Interviewer: What is the target?

Designer: A JAB domain-containing protein from Lachnospiraceae, possibly just one domain of it.

Interviewer: And the site?

Designer: A surface of two helical stretches, with neighbouring strands and loops. All structures and binding outcomes here are model predictions, and experiments might show otherwise.

Interviewer: The target sequence is: MSSANYAVSTQMVIDDETKKIKIDKQVLDRIHIFCQIEKGMPEAGGILAGRQNISNSNLIIEHHTEPMYGDYQTRYRFTRKDLGHLSFFQELYNNSNGTIGYVGEWHTHPEDIPQYSMIDLRNWRKIYTKAETNQVQYHLIAGRKAVVIWKYSGKHLCPVKIACIYWEDFV

The starting 71-residue minibinder is: MSKYKFKFNNPDWFLLLVSIFLATMDDDEEPVMILNDGKPKKMKKDEVIEIAKDPEKFKELIKQIKPEDLK

Modelled complex:
């Protein structure tokens, strides 16, 4: 029954090959608030965290951080500098007994349908190099009209776009 | 949730996470801690790494940080 997917109404579900990437509505709703729809709004960002099912490899992105007072923000740049991002993740990982982990990052771009920059690519490569080498990471860029999700496995030179979802289709 | 698992292949997973956090900063950027009185405190990247090697020292450090939900 198609209506039997009521869990989809509380999560956005994206296909990545044979596995599903599920993003809690609460995470997307909060990220949407930071979108740069007004000319003076700064770039925002944070960390994505979640858990992966061991039997089917489906990923649930259920936690995120948001800009903190110590971060650096301009219209075109966000640098995660506040140690609060790290303490949040450490508490989350510890309280879950290691079942919740780092998924990737999110940030906003002032364009309607975002594309990653060369700086984004370099950062995602640095992040991948420092993390567990066999885990795919998922990075989210939120534009004014759409959110785009990229995966990076380090096996290819460039990230692979796995979704482009318009805010108006989600809300 | 016994059916969910997230593995790191390095036993010092927290130090690796700290390294990931620091890696996205430019050479001239430094991490910042916002103290409970609201004052920013810049920290050296090496300092954060050294403290992170001892989980108890890091736990004591983050007690000084203003809670995220007060930001």
């Amino acid at each position: 029954m198609s209506s039997a997917n009521y869990a989809v109404s509380t999560q956005m579900v994206i296909d990545d090959e044979t596995k599903k990437i599920k993003i809690d509505k609460q995470v997307l709703d909060r990220i949407h608030i930071f979108c740069q729809i007004e000319k003076g709004m700064p770039e925002a960002g944070g960390i994505l965290a979640g858990r992966q099912n061991i039997s089917n490899s489906n990923l649930i992105i259920e936690h995120h951080t948001e800009p903190m007072y110590g971060d650096y923000q301009t219209r075109y740049r966000f640098t995660r500098k506040d140690l609060g991002h790290l303490s949040f993740f450490q508490e989350l990982y510890n309280n879950s007994n290691g079942t919740i982990g780092y998924v990737g990052e999110w940030h906003t771009h002032p364009e309607d349908i975002p594309q990653y920059s060369m700086i984004d690519l370099r950062n995602w490569r640095k992040i991948y190099t420092k993390a567990e080498t066999n885990q795919v990471q998922y990075h989210l860029i939120a534009g004014r009209k759409a959110v785009v999700i990229w995966k990076y496995s380090g096996k290819h030179l460039c990230p692979v776009k796995i979704a482009c979802i318009y805010w108006e289709d989600f809300v | 949730m016994s059916k969910y698992k997230f593995k790191f292949n390095n036993p010092d997973w927290f130090l690796l996470l700290v390294s990931i956090f620091l890696a996205t900063m430019d050479d001239d950027e430094e991490p910042v801690m916002i103290l409970n009185d609201g004052k920013p405190k810049k920290m050296k990247k090496d300092e954060v790494i050294e403290i992170a090697k001892d989980p108890e020292k890091f736990k004591e450090l983050i007690k000084q940080i203003k809670p995220e939900d007060l930001k």

The first candidate has the binder replacements I34→M, G38→A and E68→Y. I34 rests on the target's Y69 and G70, G38 grazes Y69, and E68 has no steady contact. Would it bind less well than the start?

Designer: Yes, less well, as predicted. M34 keeps Y69 but loses G70, and A38 loses its light contact. Y68 reaches the target's P67 backbone and M68, apparently without compensating. The start remains the current lead.

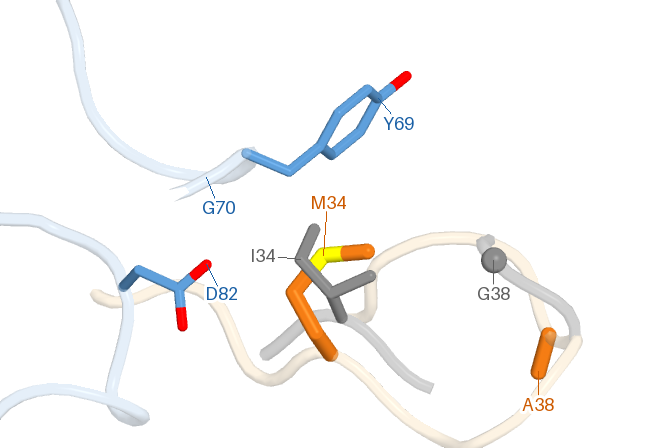
I34→M and G38→A near the target's Y69, G70 and D82, with old side chains gray, new ones orange and target residues blue. These views use one predicted model apiece and draw its polar contacts as dashes; some don't hold up in repeat predictions, and the text doesn't count them.

Interviewer: Next are L17→Y, I65→L and K71→E. L17 lies against the target's L86 and F89, I65 brushes L83 and G84, and K71 has no lasting contact. Do they cost us binding?

Designer: No, predicted binding holds, and the lead stays. Y17 adds the target's I47 and Y102, while L65 and E71 sit clear. Position 17 seems to have room for a ring, without an evident benefit.

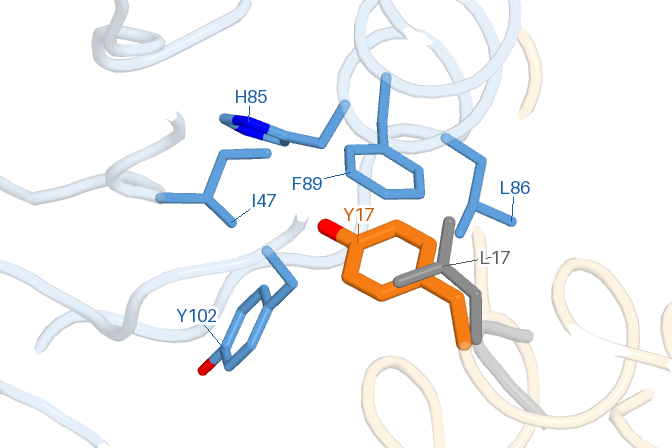
L17→Y among the target's I47, L86, F89 and Y102.

Interviewer: Take M1→Y, K3→L and A23→W. M1 is free, K3 makes a backbone hydrogen bond with the target's I54, and A23 skims K126. Is this a stronger binder?

Designer: No, it's predicted to be weaker. L3 keeps that bond, Y1 grazes the target's R51 and E62, and W23 engages K126 and K130. The binder's L17 loses the target's L86, but the contacts offer no clear explanation.

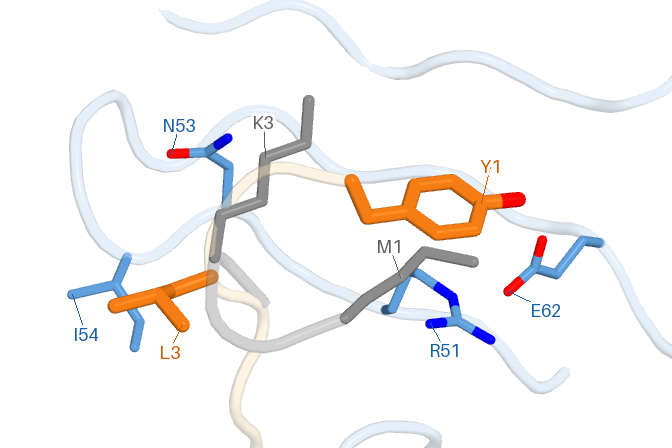
K3→L and M1→Y beside the target's R51, I54 and E62.

Interviewer: Now K5→R, V32→A and F58→N. K5 pairs its backbone with the target's Q52 and touches I54. V32 sits on G70 and K81, with backbone bonds to K81 and L83, and F58 covers L86 and Q90. Would this bind less well?

Designer: Yes, far less well in the model. R5 keeps the old contacts. A32 retains only its backbone bonds, and N58 leaves the target's L86. Shrinking two hydrophobic side chains probably leaves gaps.

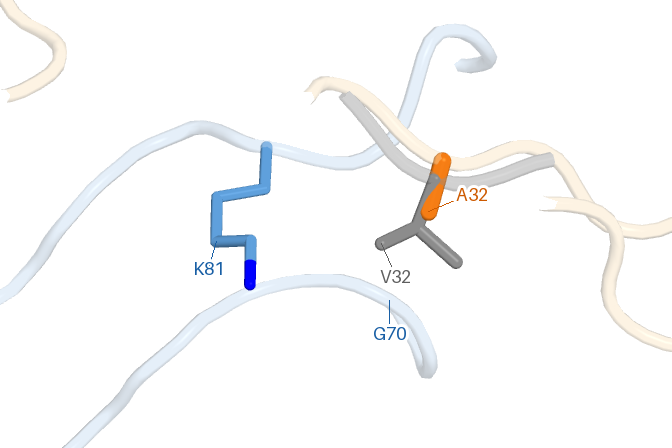
V32→A next to the target's G70 and K81.

Interviewer: What about F6→G, V32→F and M43→R? F6 lies on the target's T99, G101 and Y102, V32 on G70 and K81, and M43 just reaches L83. Is there a cost?

Designer: Yes, a large predicted loss. G6 trades ring packing for backbone bonds to the target's G98 and T99. F32 adds Y69, and R43 still grazes L83. Glycine may loosen the loop while burying less surface, though it isn't tested alone.

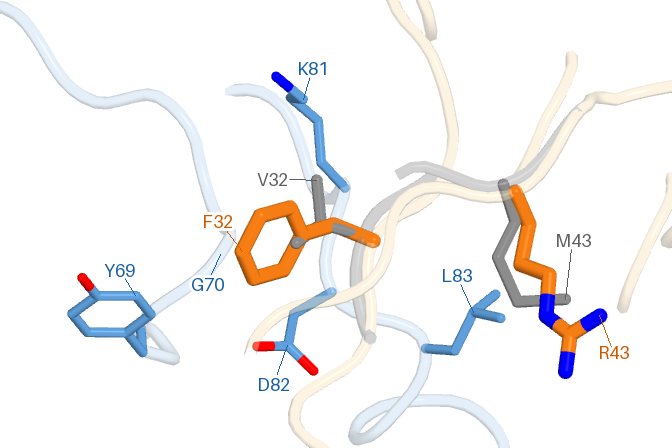
V32→F and M43→R near the target's Y69, G70, K81 and L83.

Interviewer: Then K7→F, W13→Y and E30→H. K7 brushes the target's Q135, W13 leans on Y93, and E30 skims K81. Is this candidate stronger?

Designer: Yes, it's predicted to be stronger, and all three carry into the new lead. F7 lies across the target's T99, I100 and G101 and bonds to G98 through its backbone. Y13 contacts F89, Y93 and G101 and hydrogen-bonds to the Y102 backbone. H30 changes little. The rings plausibly fill this patch together, with tyrosine supplying a polar anchor.

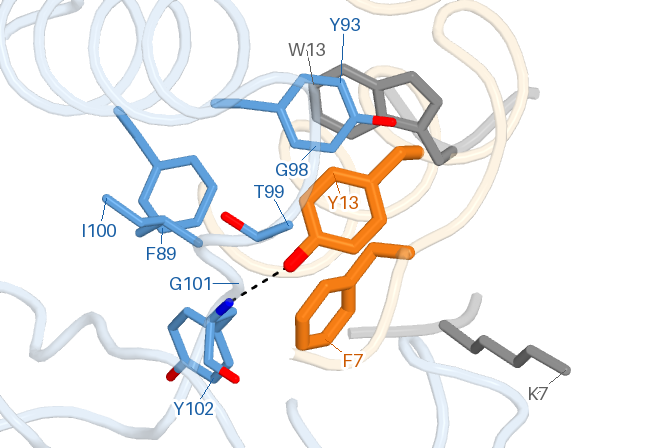
K7→F and W13→Y against the target's F89, Y93 and G98 through Y102.

Interviewer: Consider F21→Y, D26→L and E29→R. F21 nestles among the target's R80 to L83, H85 and L86, while D26 and E29 form salt bridges with R77. Would this bind less well than the current lead?

Designer: Yes, much less well by prediction, with no reliable bound arrangement to inspect. Removing both acids and putting a positive charge near the target's R77 could be responsible, as could burying a hydroxyl at binder position 21.

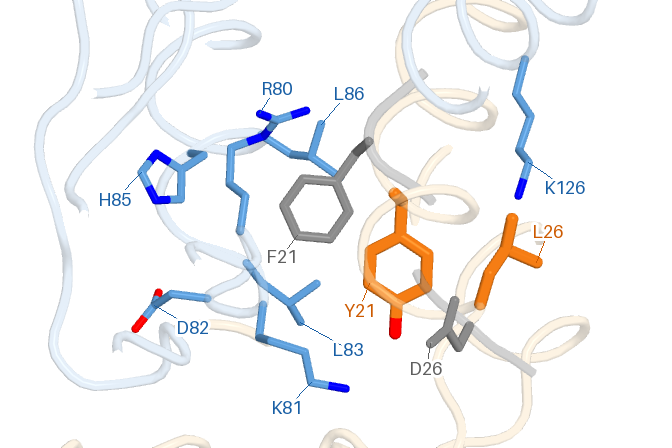
F21→Y and D26→L with the target's R80 through L83, H85, L86 and K126.

Interviewer: Next come K5→H, E29→H and F58→L. K5 bonds to the target's Q52 backbone, E29 pairs with R77, and F58 now only grazes L86 and Q90. Do we lose binding?

Designer: Yes, a great deal, the model says. H5 keeps its bond. H29 touches the target's Y72, T79 and K81 but gives up the salt bridge, and L58 leaves L86. Lost charge and lost bulk may both matter.

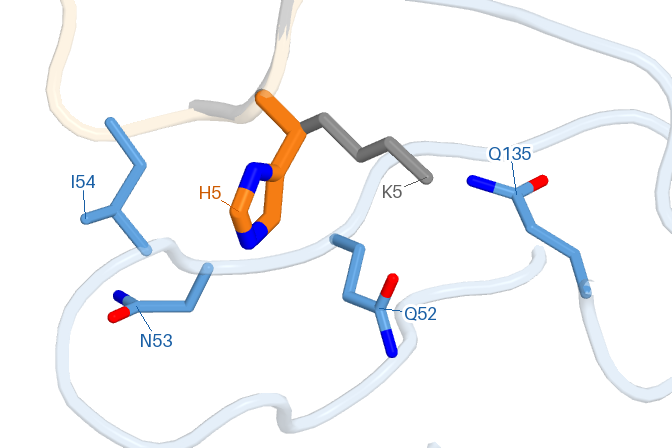
K5→H beside the target's Q52, N53 and I54.

Interviewer: How about F14→T, F21→S and P31→Y? F14 rests on the target's Q90, F21 occupies the R80 to L86 pocket, and P31 touches L83. Is it stronger?

Designer: No, it's predicted to be far weaker, and the binder shifts position. T14 and S21 lose steady contact, and Y31 merely brushes the target's K130. Small polar side chains probably cannot hold the helix where the rings did.

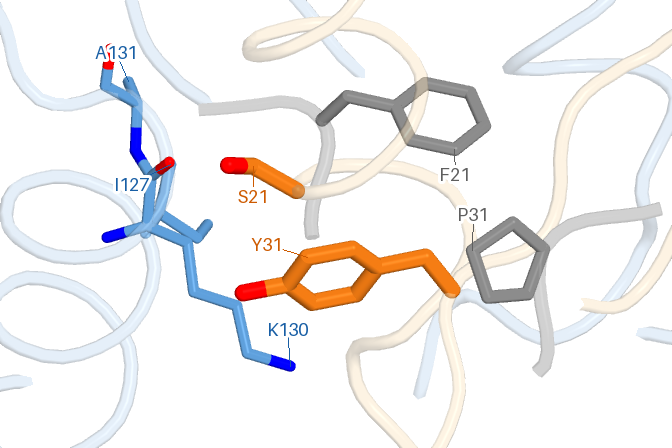
F21→S and P31→Y near the target's I127, K130 and A131, with the old binder laid onto the new pose.

Interviewer: Now P31→N, I65→Y and D69→P. P31 and I65 both contact the target's L83, and D69 skims M68. Would this bind less well?

Designer: Yes, far less well as modelled. N31 keeps the target's L83, Y65 moves to D82 and G84, and P69 sits clear. The binder's V32 loses its packing against the target's K81. Moving prolines could disturb the loops, but the contacts hardly explain so large a drop.

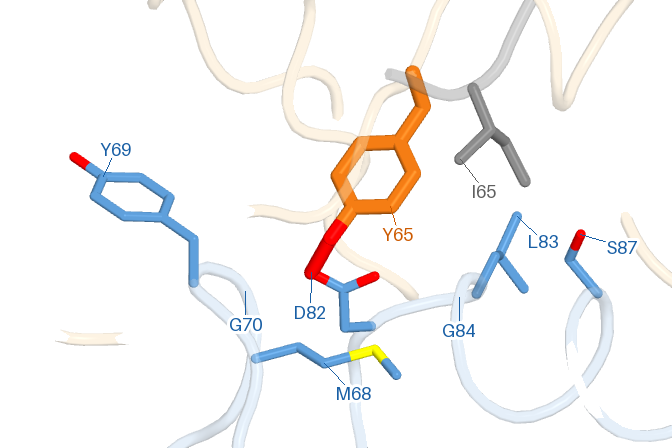
I65→Y near the target's D82, L83 and G84.

Interviewer: Take F14→W, I20→Q and F21→I. F14 meets the target's Q90, I20 meets Y102, I127 and A131, and F21 fills its pocket. Is there a cost?

Designer: Yes, predicted binding falls. W14 adds the target's Y93 and Q20 adds K130, but I21 keeps only L86. Isoleucine likely lacks the ring's reach, and glutamine brings a polar group to a greasy patch.

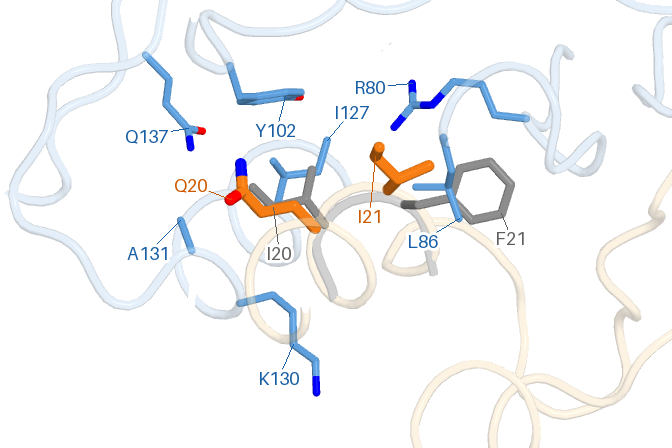
I20→Q and F21→I with the target's L86, Y102, I127, K130 and A131.

Interviewer: Then I20→L, A23→T and E29→A. I20 sits on the target's Y102, I127 and A131, A23 on K126, I127 and K130, and E29 pairs with R77. Is this stronger?

Designer: No, far weaker in the prediction. L20 keeps its partners and adds the target's K130, T23 retains only K126, and A29 loses contact. Every candidate lacking E29 does badly, which suggests its charge matters, though other replacements always accompany it.

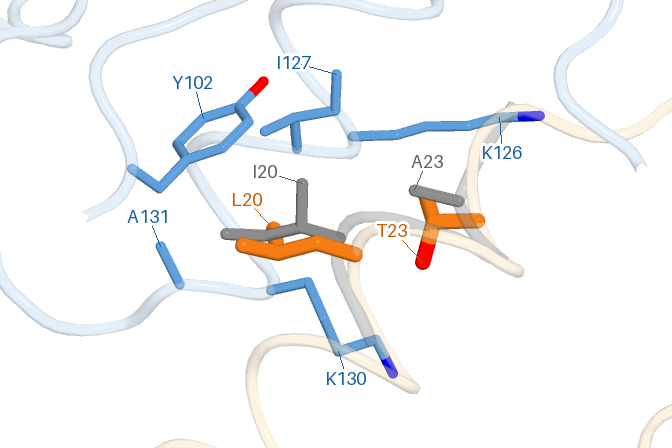
I20→L and A23→T against the target's Y102, K126, I127, K130 and A131.

Interviewer: Next are K5→V, F8→Y and F21→W. K5 bonds to the target's Q52, F8 has a backbone bond to Y93 and touches T133, and F21 is in its pocket. Would this bind less well?

Designer: Yes, predicted binding is weaker. V5 keeps its bond, but Y8 only brushes the target's Y93. W21 hydrogen-bonds to the R80 backbone and loses H85, while the binder's P31 and V48 come off the target's L83. Phenylalanine may simply fit that pocket best.

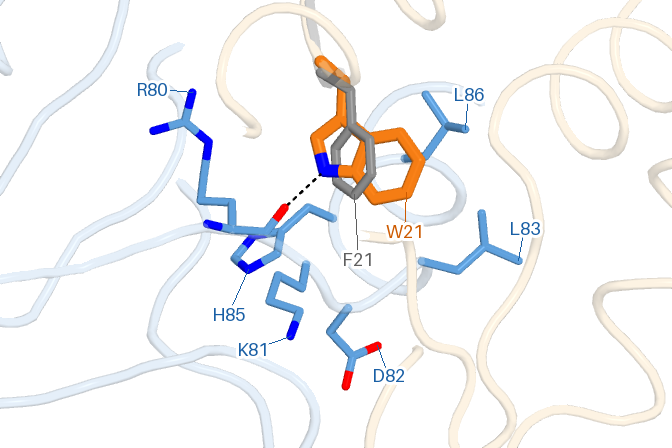
F21→W among the target's R80 through L83, H85 and L86.

Interviewer: Consider F14→V, T24→I and V32→Y. F14 contacts the target's Q90, T24 contacts N123 and I127, and V32 lies along G70, K81 and L83. Do they cost binding?

Designer: Yes, the predicted loss is large, and the model cannot place the binder confidently. Lost helix packing or crowding at positions 24 and 32 are only guesses.

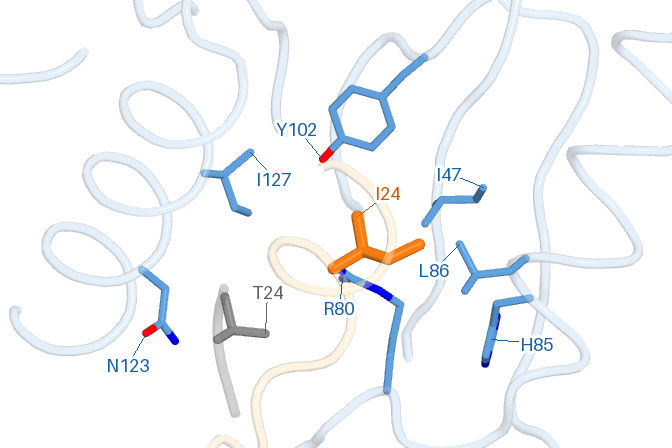
T24→I near the target's R80, N123 and I127, with the variant laid onto the earlier design's pose.

Interviewer: And F14→I, I20→L and V32→R? F14 starts on the target's Q90, I20 on Y102, I127 and A131, and V32 on G70 and K81. Is that stronger?

Designer: No, it's predicted to be much weaker. I14 nearly loses the target's Q90, and L20 again adds K130. R32 keeps its backbone bonds but stops packing against K81, perhaps through charge repulsion. Since smaller and aromatic replacements also accompany losses there, valine's compact shape may matter.

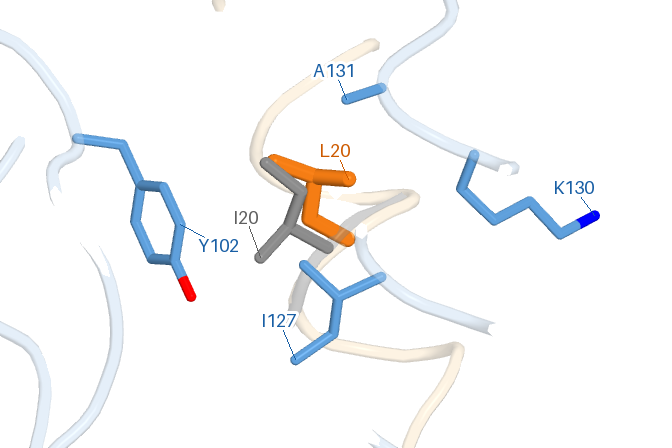
I20→L beside the target's Y102, I127, K130 and A131.

Interviewer: Now K3→P, L17→I and F58→W. K3 bonds to the target's I54 backbone, L17 touches F89, and F58 grazes L86 and Q90. Would this bind less well?

Designer: No, it's predicted to bind better, and becomes the current lead with all three. P3 keeps the bond and may stiffen the loop. I17 adds the target's Y102, and W58 settles on L86 and hydrogen-bonds to Q90. A large ring with a hydrogen-bond donor plausibly spans a gap that asparagine and leucine could not, though the credit can't be divided.

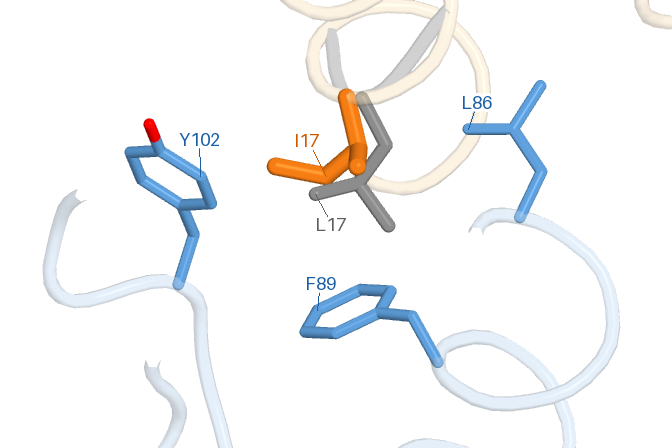
L17→I with the target's L86, F89 and Y102.

Interviewer: What about D26→E, N36→K and D69→Q? D26 forms salt bridges with the target's R77 and R122, and the others have no steady contact. Is there a cost?

Designer: No, predicted binding holds, so the lead stays. E26 only brushes the target's R77, K36 remains free, and Q69 skims M68, Y69, D82 and G84. Those salt bridges seem dispensable here, at least with the negative charge kept.

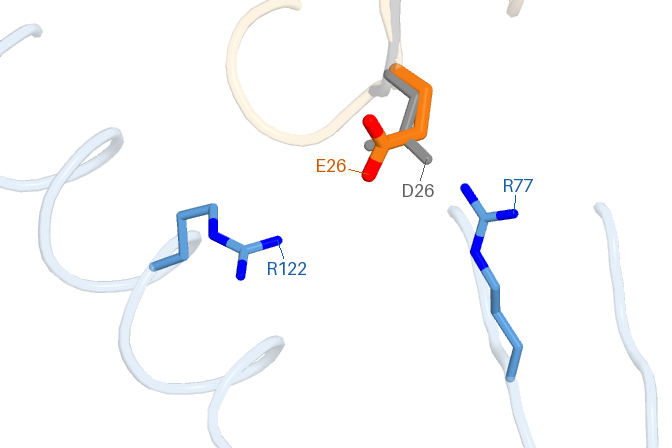
D26→E near the target's R77 and R122.

Interviewer: Which design is best overall?

Designer: The one carrying K3→P, K7→F, W13→Y, L17→I, E30→H and F58→W. It is predicted to bind far better than the start, with a confidently modelled interface.

Its sequence is: MSPYKFFFNNPDYFLLIVSIFLATMDDDEHPVMILNDGKPKKMKKDEVIEIAKDPEKWKELIKQIKPEDLK

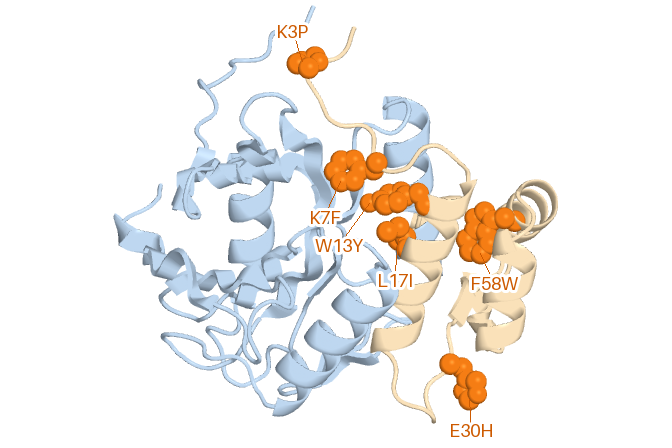
The whole final complex, with the target pale blue, the binder pale orange and side chains that differ from the start as orange spheres.

Interviewer: So what does this target want from a binder?

Designer: Replacements always come in groups, so individual roles are inferences. The predictions favor a hydrophobic helix face, with the binder's F21 in the target's R80 to L86 pocket, F14 over L86 and Q90, I17 against F89 and Y102, and I20 against Y102 and I127. They favor aromatics at binder positions 7 and 13 for the target's patch around Y93 and G101, and tryptophan at binder position 58 to reach the target's L86 and Q90.

Around that core, they favor backbone pairing from binder positions 3 and 5 to the target's I54 and Q52, a compact valine at binder position 32 along the target's K81, and acidic side chains, especially the binder's E29, facing the target's R77.

They argue against shrinking the binder's rings at 6, 14, 21 or 58, swapping F21 even for another aromatic, replacing V32, or removing the charge at 29. Added bulk that touches more of the target often brings no predicted gain.